# A minibinder against a JmjC domain-containing protein

A phenylalanine offers its aromatic ring from a loop of the target, a JmjC domain-containing protein from Alphaproteobacteria. The site around it mixes greasy and charged side chains, and an 80-residue minibinder meets it with helices 2 and 3.

Target sequence: MSGTRKTDVLSKFSTPIWIGEVDNAESINKNILEYINVIKKENPQGLSKSNQLGWHSPDLDLKNEVIKNFFYNISPMIKEVSDDMRWDLSGFEIKVSSCWSIINKKFASNAGHIHANSLISSAYYVQIGKDCGNIVFDDPRPGAVVKKHKYTKVGDWNQGNVSIEPKEGLLVMFPSYLTHYVQPNMSDKERIILSFNLDIIKKNDQ

Starting binder: MSFEEFNKNGFGEYYQPFQENLKQVEKAFEEAKRGGPESEFERLKENGKVFFDKMSKKEDFSKSQKEAVKKLYEKIKKIR

The predicted pose of the binder on its target:
């Protein structure tokens, strides 16, 4: 008898994280980098958000040709998110509600946070160096961290966070309610990301 | 540690931000004790581990420099 299983497992309440490499990223990233450098030159102070020693851009102009081209290239990946979520878009459309860049010089990090008033948030890696720091997502379930016992091995239900190693051209999309932070950059190379939020809004005749 | 040893091989460049991480951990711990967010305290301690892991692996850091790194990380671990 080879050990007949006595129970079934119903695995529910999963949190999706979408991870994919953007086609033509080298060319796209070159243009994004040039654009972001102009923005930083014009606003070297940036904004104070979750960034610790890092630079946070003001809201980027969604009508800028570099930004439009970026969204054109990732639109199939955004469609995959919508399909996976089974969103009913009758009378509605997906909107980029905000878009910004973070430049994390050596030792810069981002504190734990969420993105209020949106459905999906993201990080797209324009430039990285070795040991530039991972994005880390916390298990969003409050009760899951009440008590732990040691595990024989990693499994689907025994991890309290997930860490994603950056790769140039990698796009990570996740529910905006998902708490995340960014580890300190230990590279001499600046870590540069483009981030955006997605929302769903009513279509209008305007 | 001598001034010359502190600055050798870029040690001070790494050590100063690591010391700042300790200060951040201490501040976040006090805030957690007053009902503030405990999760940020834990994240800052994990950042301390990132500093420790990187600096511990640097082959050009001296034994004395690595001992200083270990002592600093032990201070972080003791905050609980």
């Amino acid at each position: 008898m080879s050990g007949t299983r006595k129970t079934d497992v119903l695995s529910k309440f999963s949190t999706p994280i979408w991870i994919g490499e953007v086609d033509n990223a080298e060319s796209i990233n070159k243009n994004i980098l040039e654009y972001i450098n102009v923005i930083k030159k014009e606003n070297p102070q940036g904004l104070s958000k979750s960034n610790q020693l890092g630079w946070h851009s003001p809201d980027l102009d969604l009508k800028n040709e570099v930004i439009k081209n970026f969204f054109y290239n990732i639109s199939p990946m955004i469609k995959e998110v919508s399909d996976d979520m089974r969103w009913d878009l009758s009378g509605f459309e997906i909107k980029v509600s905000s878009c910004w860049s973070i430049i994390n010089k050596k030792f810069a990090s981002n504190a734990g946070h969420i993105h209020a008033n949106s459905l999906i948030s993201s990080a797209y890696y324009v430039q990285i160096g070795k040991d530039c720091g991972n994005i880390v997502f916390d298990d969003p379930r409050p009760g899951a961290v009440v008590k732990k016992h040691k595990y024989t091995k990693v499994g689907d239900w025994n991890q309290g966070n997930v860490s994603i190693e950056p790769k140039e051209g990698l796009l990570v999309m996740f529910p905006s309610y998902l708490t995340h932070y960014v580890q300190p950059n230990m590279s001499d190379k600046e870590r540069i990301i483009l981030s955006f939020n997605l929302d769903i809004i009513k279509k209008n005749d305007q | 540690m001598s001034f010359e040893e502190f600055n050798k091989n870029g040690f001070g460049e790494y050590y100063q931000p690591f010391q700042e991480n300790l200060k951040q951990v201490e501040k976040a711990f006090e805030e957690a004790k007053r009902g503030g967010p405990e999760s940020e305290f834990e994240r800052l301690k994990e950042n301390g581990k990132v500093f420790f892991d990187k600096m511990s692996k640097k082959e050009d850091f001296s034994k004395s420099q690595k001992e200083a790194v270990k002592k600093l990380y032990e201070k972080i671990k003791k905050i609980r």

Every structure here is computed, and every verdict on binding is a prediction drawn from a modelled interface, not a measurement. Each design mutates the running best, which at first is the starting binder.

## The charged contacts

Does E13Q with R43K give the target a stronger partner than the running best?

Result: No, a far weaker one is predicted. In the starting binder, E13 on helix 2 forms a salt bridge with target K106 and rests on the loop phenylalanine, F107. On helix 3, R43 pairs with target D138 and lies against G112 and Y181. Glutamine removes a charge and lysine offers fewer hydrogen-bonding options, so either could hurt, but the variant has no reliable pose to inspect.

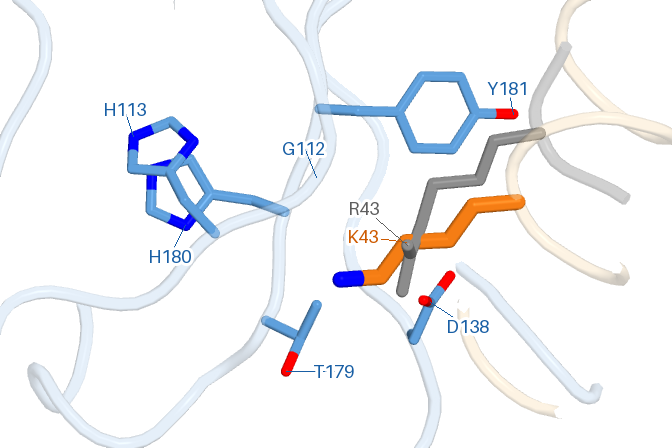
R43K laid onto the earlier pose near target G112, D138 and Y181, with the old side chain gray, the new one orange and target residues blue. Throughout, dashed lines are the polar contacts of just the one model drawn; the discussion ignores those that don't recur across predictions.

Imagine a binder that differs from the running best only by K54Y. How does its affinity compare?

Result: Predicted affinity is higher, and K54Y is carried forward. The helix 3 lysine forms a salt bridge with target D131 and touches M186. Tyrosine lies against both, and binder Y14 now reaches M186 too. A broad ring seems to suit this patch better than a charge pair does.

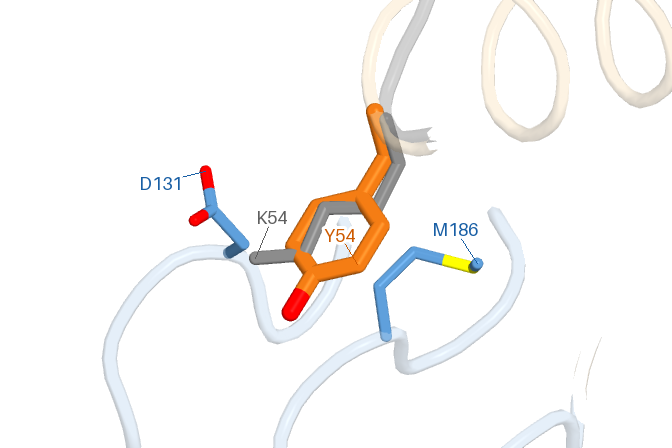
K54Y beside target D131 and M186.

## The loop surface and its rim

If N47W and F51I are the only differences from the running best, does binding remain the same?

Result: No, it is predicted to fall sharply. Both helix 3 residues originally sit against target P184, and F51 also meets F107 and M186. The variant cannot be placed with confidence. Bulky tryptophan may crowd the proline, or branched isoleucine may fill the ring's space poorly.

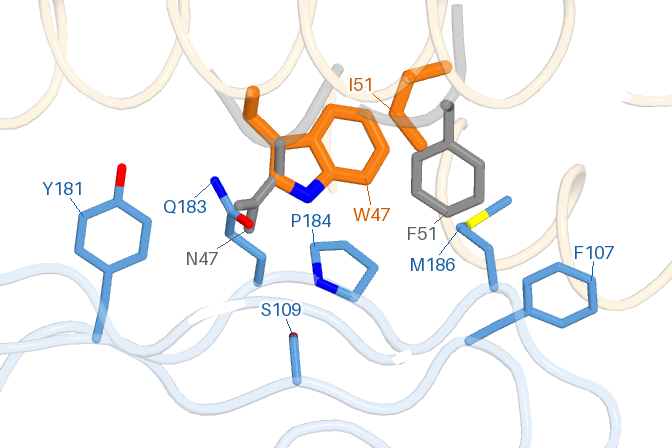
N47W and F51I laid onto the earlier pose near target F107, P184 and M186.

Does Q24N with E40M give better affinity than the running best has?

Result: No, computed affinity is much poorer. Binder Q24 only grazes target Q52. Binder E40 brushes Q52, A111 and G112, and in the starting model it hydrogen-bonds to the G112 backbone. No dependable pose emerges for the variant, and such light contacts do not explain so large a loss.

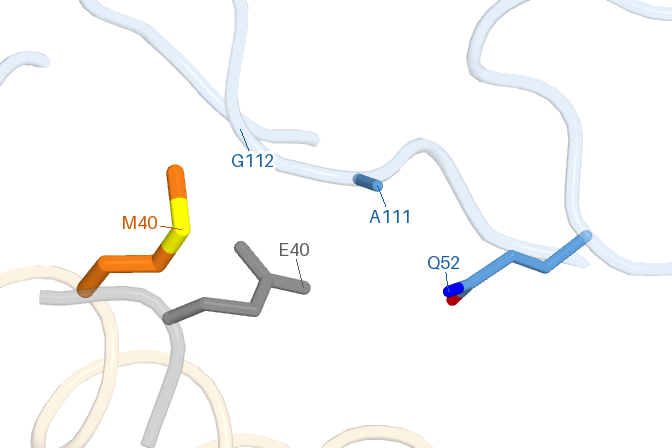
E40M near target Q52, A111 and G112.

## Along helix 3, between strands and loops

Does P17A with E46R make a stronger partner for the target than the running best?

Result: Yes, a stronger one is predicted, and both mutations are kept. Binder A17 touches target F107 as the proline does, and alanine generally suits a helix better. Binder E46 hardly reaches target Y181, whereas R46 lies against it, hydrogen-bonds to it and forms a salt bridge with D138. Binder E13 also gains packing with target K106, and Y14 a hydrogen bond to the M186 backbone. Either mutation could supply the gain.

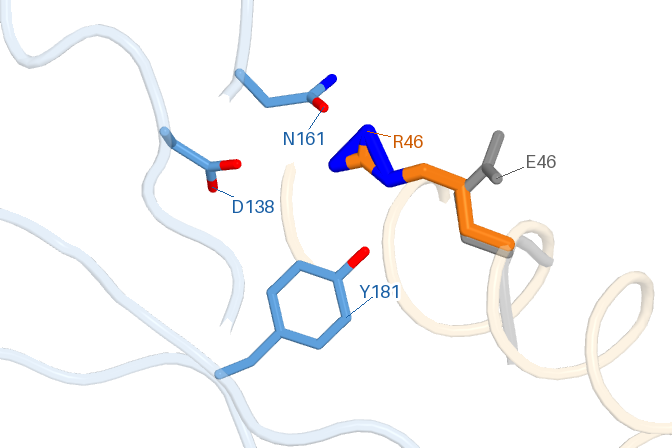
E46R beside target D138, N161 and Y181.

Picture the running best with just F51L and Y54R. How does its affinity compare?

Result: Modelled affinity is far lower. Binder L51 keeps target M186 but loses F107 and P184. R54 restores the salt bridge to target D131, while binder Y14 loses its backbone hydrogen bond to M186 and V50 its contact there. The charge pair apparently cannot make up for removing two rings.

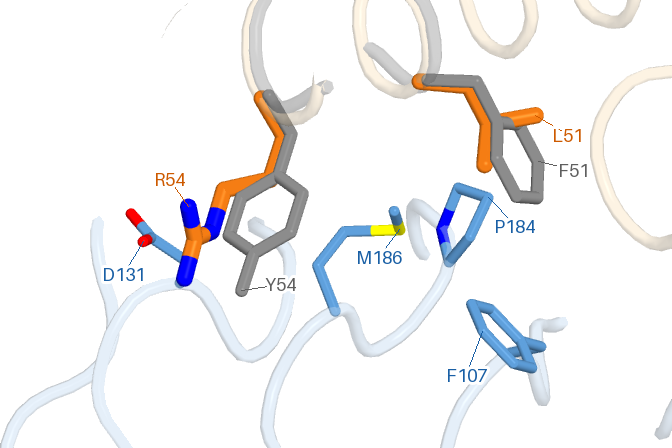
F51L and Y54R among target F107, D131, P184 and M186.

If only R43H and R46A separate a design from the running best, does binding stay the same?

Result: No, it is predicted to increase, and both mutations are carried forward. H43 trades arginine's salt bridge for a hydrogen bond to target D138 and nestles against D138 and Y181. A46 gives up its predecessor's bonds and only skims Y181. Binder E40 loses its bond to target G112, and V50 its contact with M186. A compact fit may matter more here than charge, though the two mutations' effects are not separated.

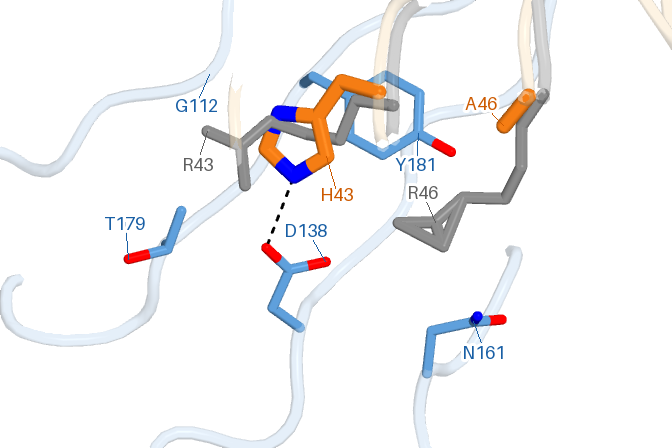
R43H and R46A near target G112, D138 and Y181.

Does H43R with M55Y improve on the affinity of the running best?

Result: No, predicted affinity is much poorer. R43 regains the salt bridge with target D138, but binder E13 loses its own with K106, and Y14 loses its bond to the M186 backbone. Binder position 55 makes no steady target contact with either side chain. The long arginine may unsettle the interface, or tyrosine may disturb the binder itself.

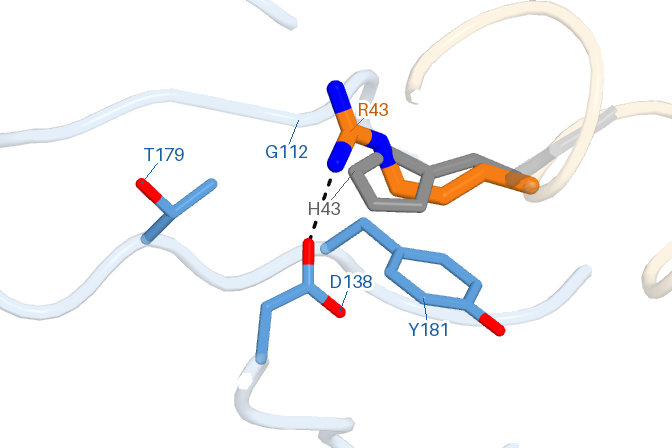
H43R beside target G112, D138 and Y181.

Does H43Q alone give the target a stronger partner than the running best?

Result: No, a weaker one is expected. Glutamine keeps contact with target Y181 but leaves D138, hydrogen-bonding to Q52 and touching A111 instead. This single mutation suggests that histidine's fit against D138 is worth more than a hydrogen bond elsewhere.

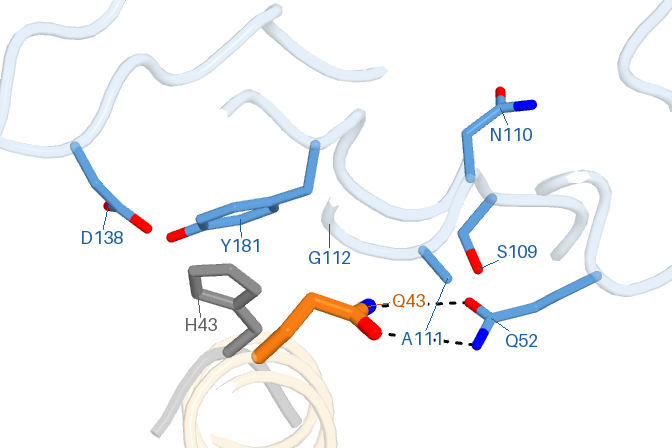
H43Q among target Q52, A111, D138 and Y181.

Suppose V50K is the sole change to the running best. How does affinity compare?

Result: Computed affinity is far lower. Binder V50 sits against target Q183, whereas lysine meets M186 and the whole pose shifts. A long, charged side chain probably fits badly in the space valine occupies.

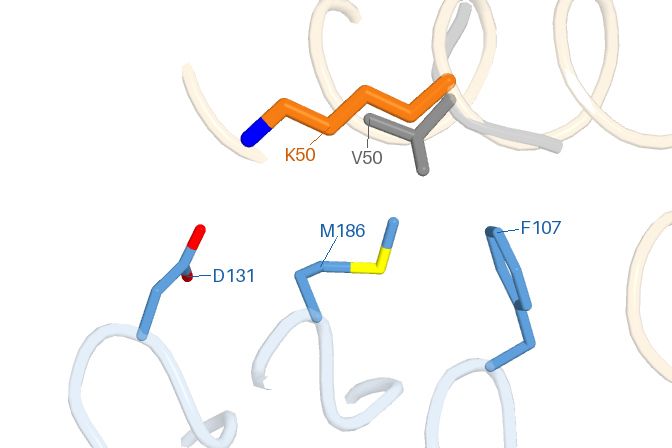
V50K near target F107, D131 and M186, with the old binder laid onto the new pose.

## Across the two-helix face

With E13Q and H43K as the only differences from the running best, does binding remain the same?

Result: No, a large decrease is predicted. Binder Q13 keeps target F107 but loses both the packing and the salt bridge with K106. K43 replaces histidine's hydrogen bond to target D138 with a salt bridge and touches G112 and Y181. That new charge pair does not rescue the design, and either mutation may be responsible.

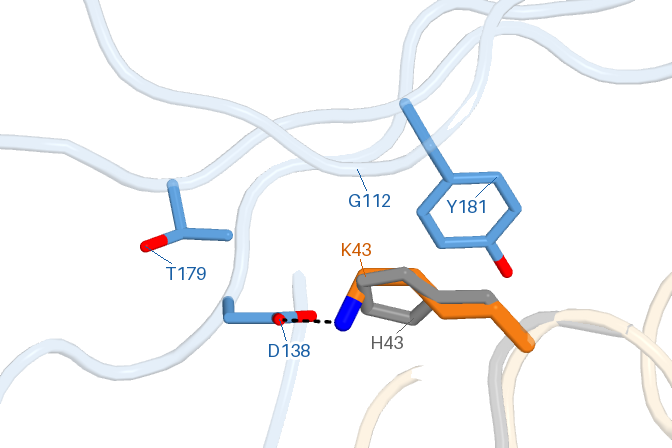
H43K beside target G112, D138 and Y181.

Does V50L give better affinity than the running best has?

Result: No, modelled affinity is poorer. Leucine touches target Q183 as valine does, but other contacts rearrange. Binder Y54 gains contacts with target K106 and F107, while E13 loses its salt bridge and Y14 its hydrogen bond to K106. Even a little extra bulk at position 50 seems to disturb this network.

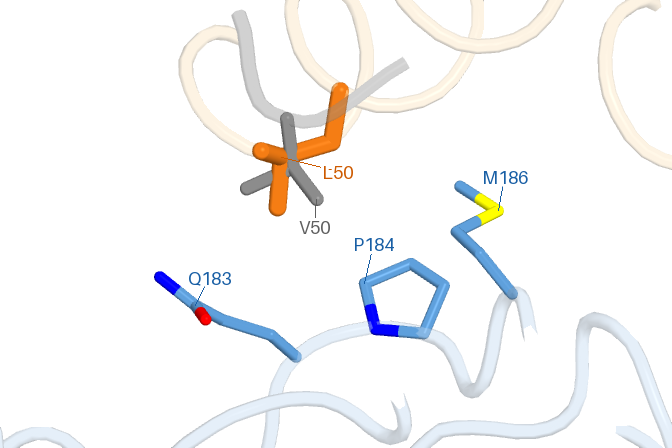
V50L beside target Q183, P184 and M186.

Does Q24E with Y54L offer the target a stronger partner than the running best?

Result: No, the prediction is a weaker one. Binder position 24 loses its faint contact with target Q52, and L54 touches D131 and M186 just as tyrosine does. Leucine may cover them less fully, but the contacts alone do not explain the drop.

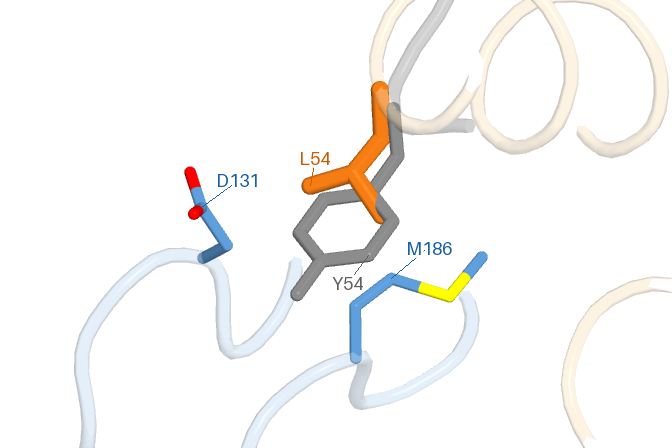
Y54L beside target D131 and M186.

Imagine the running best altered only by E13W and Y14V. How does its affinity compare?

Result: Predicted affinity is far lower, and the variant has no trustworthy pose. In the running best, both residues lie against target K106 and F107. E13 supplies the salt bridge, and Y14 hydrogen-bonds to K106 and the M186 backbone. Tryptophan lacks the charge and valine the hydroxyl and reach, so the pair probably undoes helix 2's attachment.

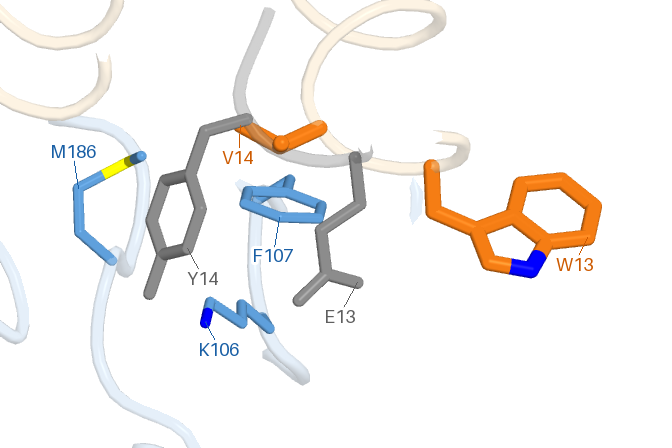
E13W and Y14V near target K106, F107 and M186.

If Q24S and F51M are the only differences from the running best, does binding remain the same?

Result: Yes, it is predicted to stay about the same, and the running best stands. Binder S24 makes no steady contact where glutamine grazes target Q52. M51 loses target F107 but keeps P184 and M186, while binder Y14 loses its backbone hydrogen bond. Flexible methionine may stand in for the ring because it still reaches P184, which leucine does not.

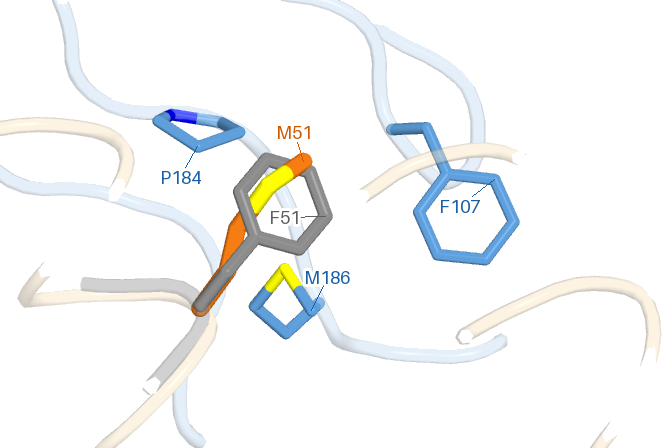
F51M beside target F107, P184 and M186.

## The whole interface

The best design carries P17A, R43H, E46A and K54Y relative to the start. It is predicted to bind far better than the starting binder, and its interface is modelled with confidence.

Final binder: MSFEEFNKNGFGEYYQAFQENLKQVEKAFEEAKRGGPESEFEHLKANGKVFFDYMSKKEDFSKSQKEAVKKLYEKIKKIR

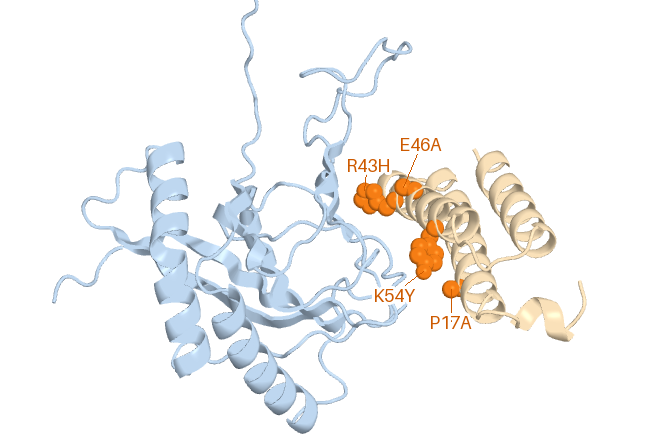
The final complex, with the target pale blue, the binder pale orange and side chains that differ from the start as orange spheres.

On helix 2, the predictions favor glutamate at 13 and tyrosine at 14 to engage target K106, F107 and M186, with alanine at 17 beside F107. On helix 3, they favor histidine at 43 against target D138 and Y181, accompanied by alanine at 46. The target's loops suit asparagine at 47 against P184, compact valine at 50 against Q183, a hydrophobic residue at 51 that reaches both P184 and M186, and tyrosine at 54 over D131 and M186.

The predictions disfavor longer side chains at 50 and glutamine at 43. Less certainly, since these mutations come in pairs, they disfavor removing the charge at 13, valine at 14, tryptophan at 47 and branched replacements at 51. At target D131 and D138, designs with close-fitting rings are predicted to do better than those with lysine or arginine salt bridges.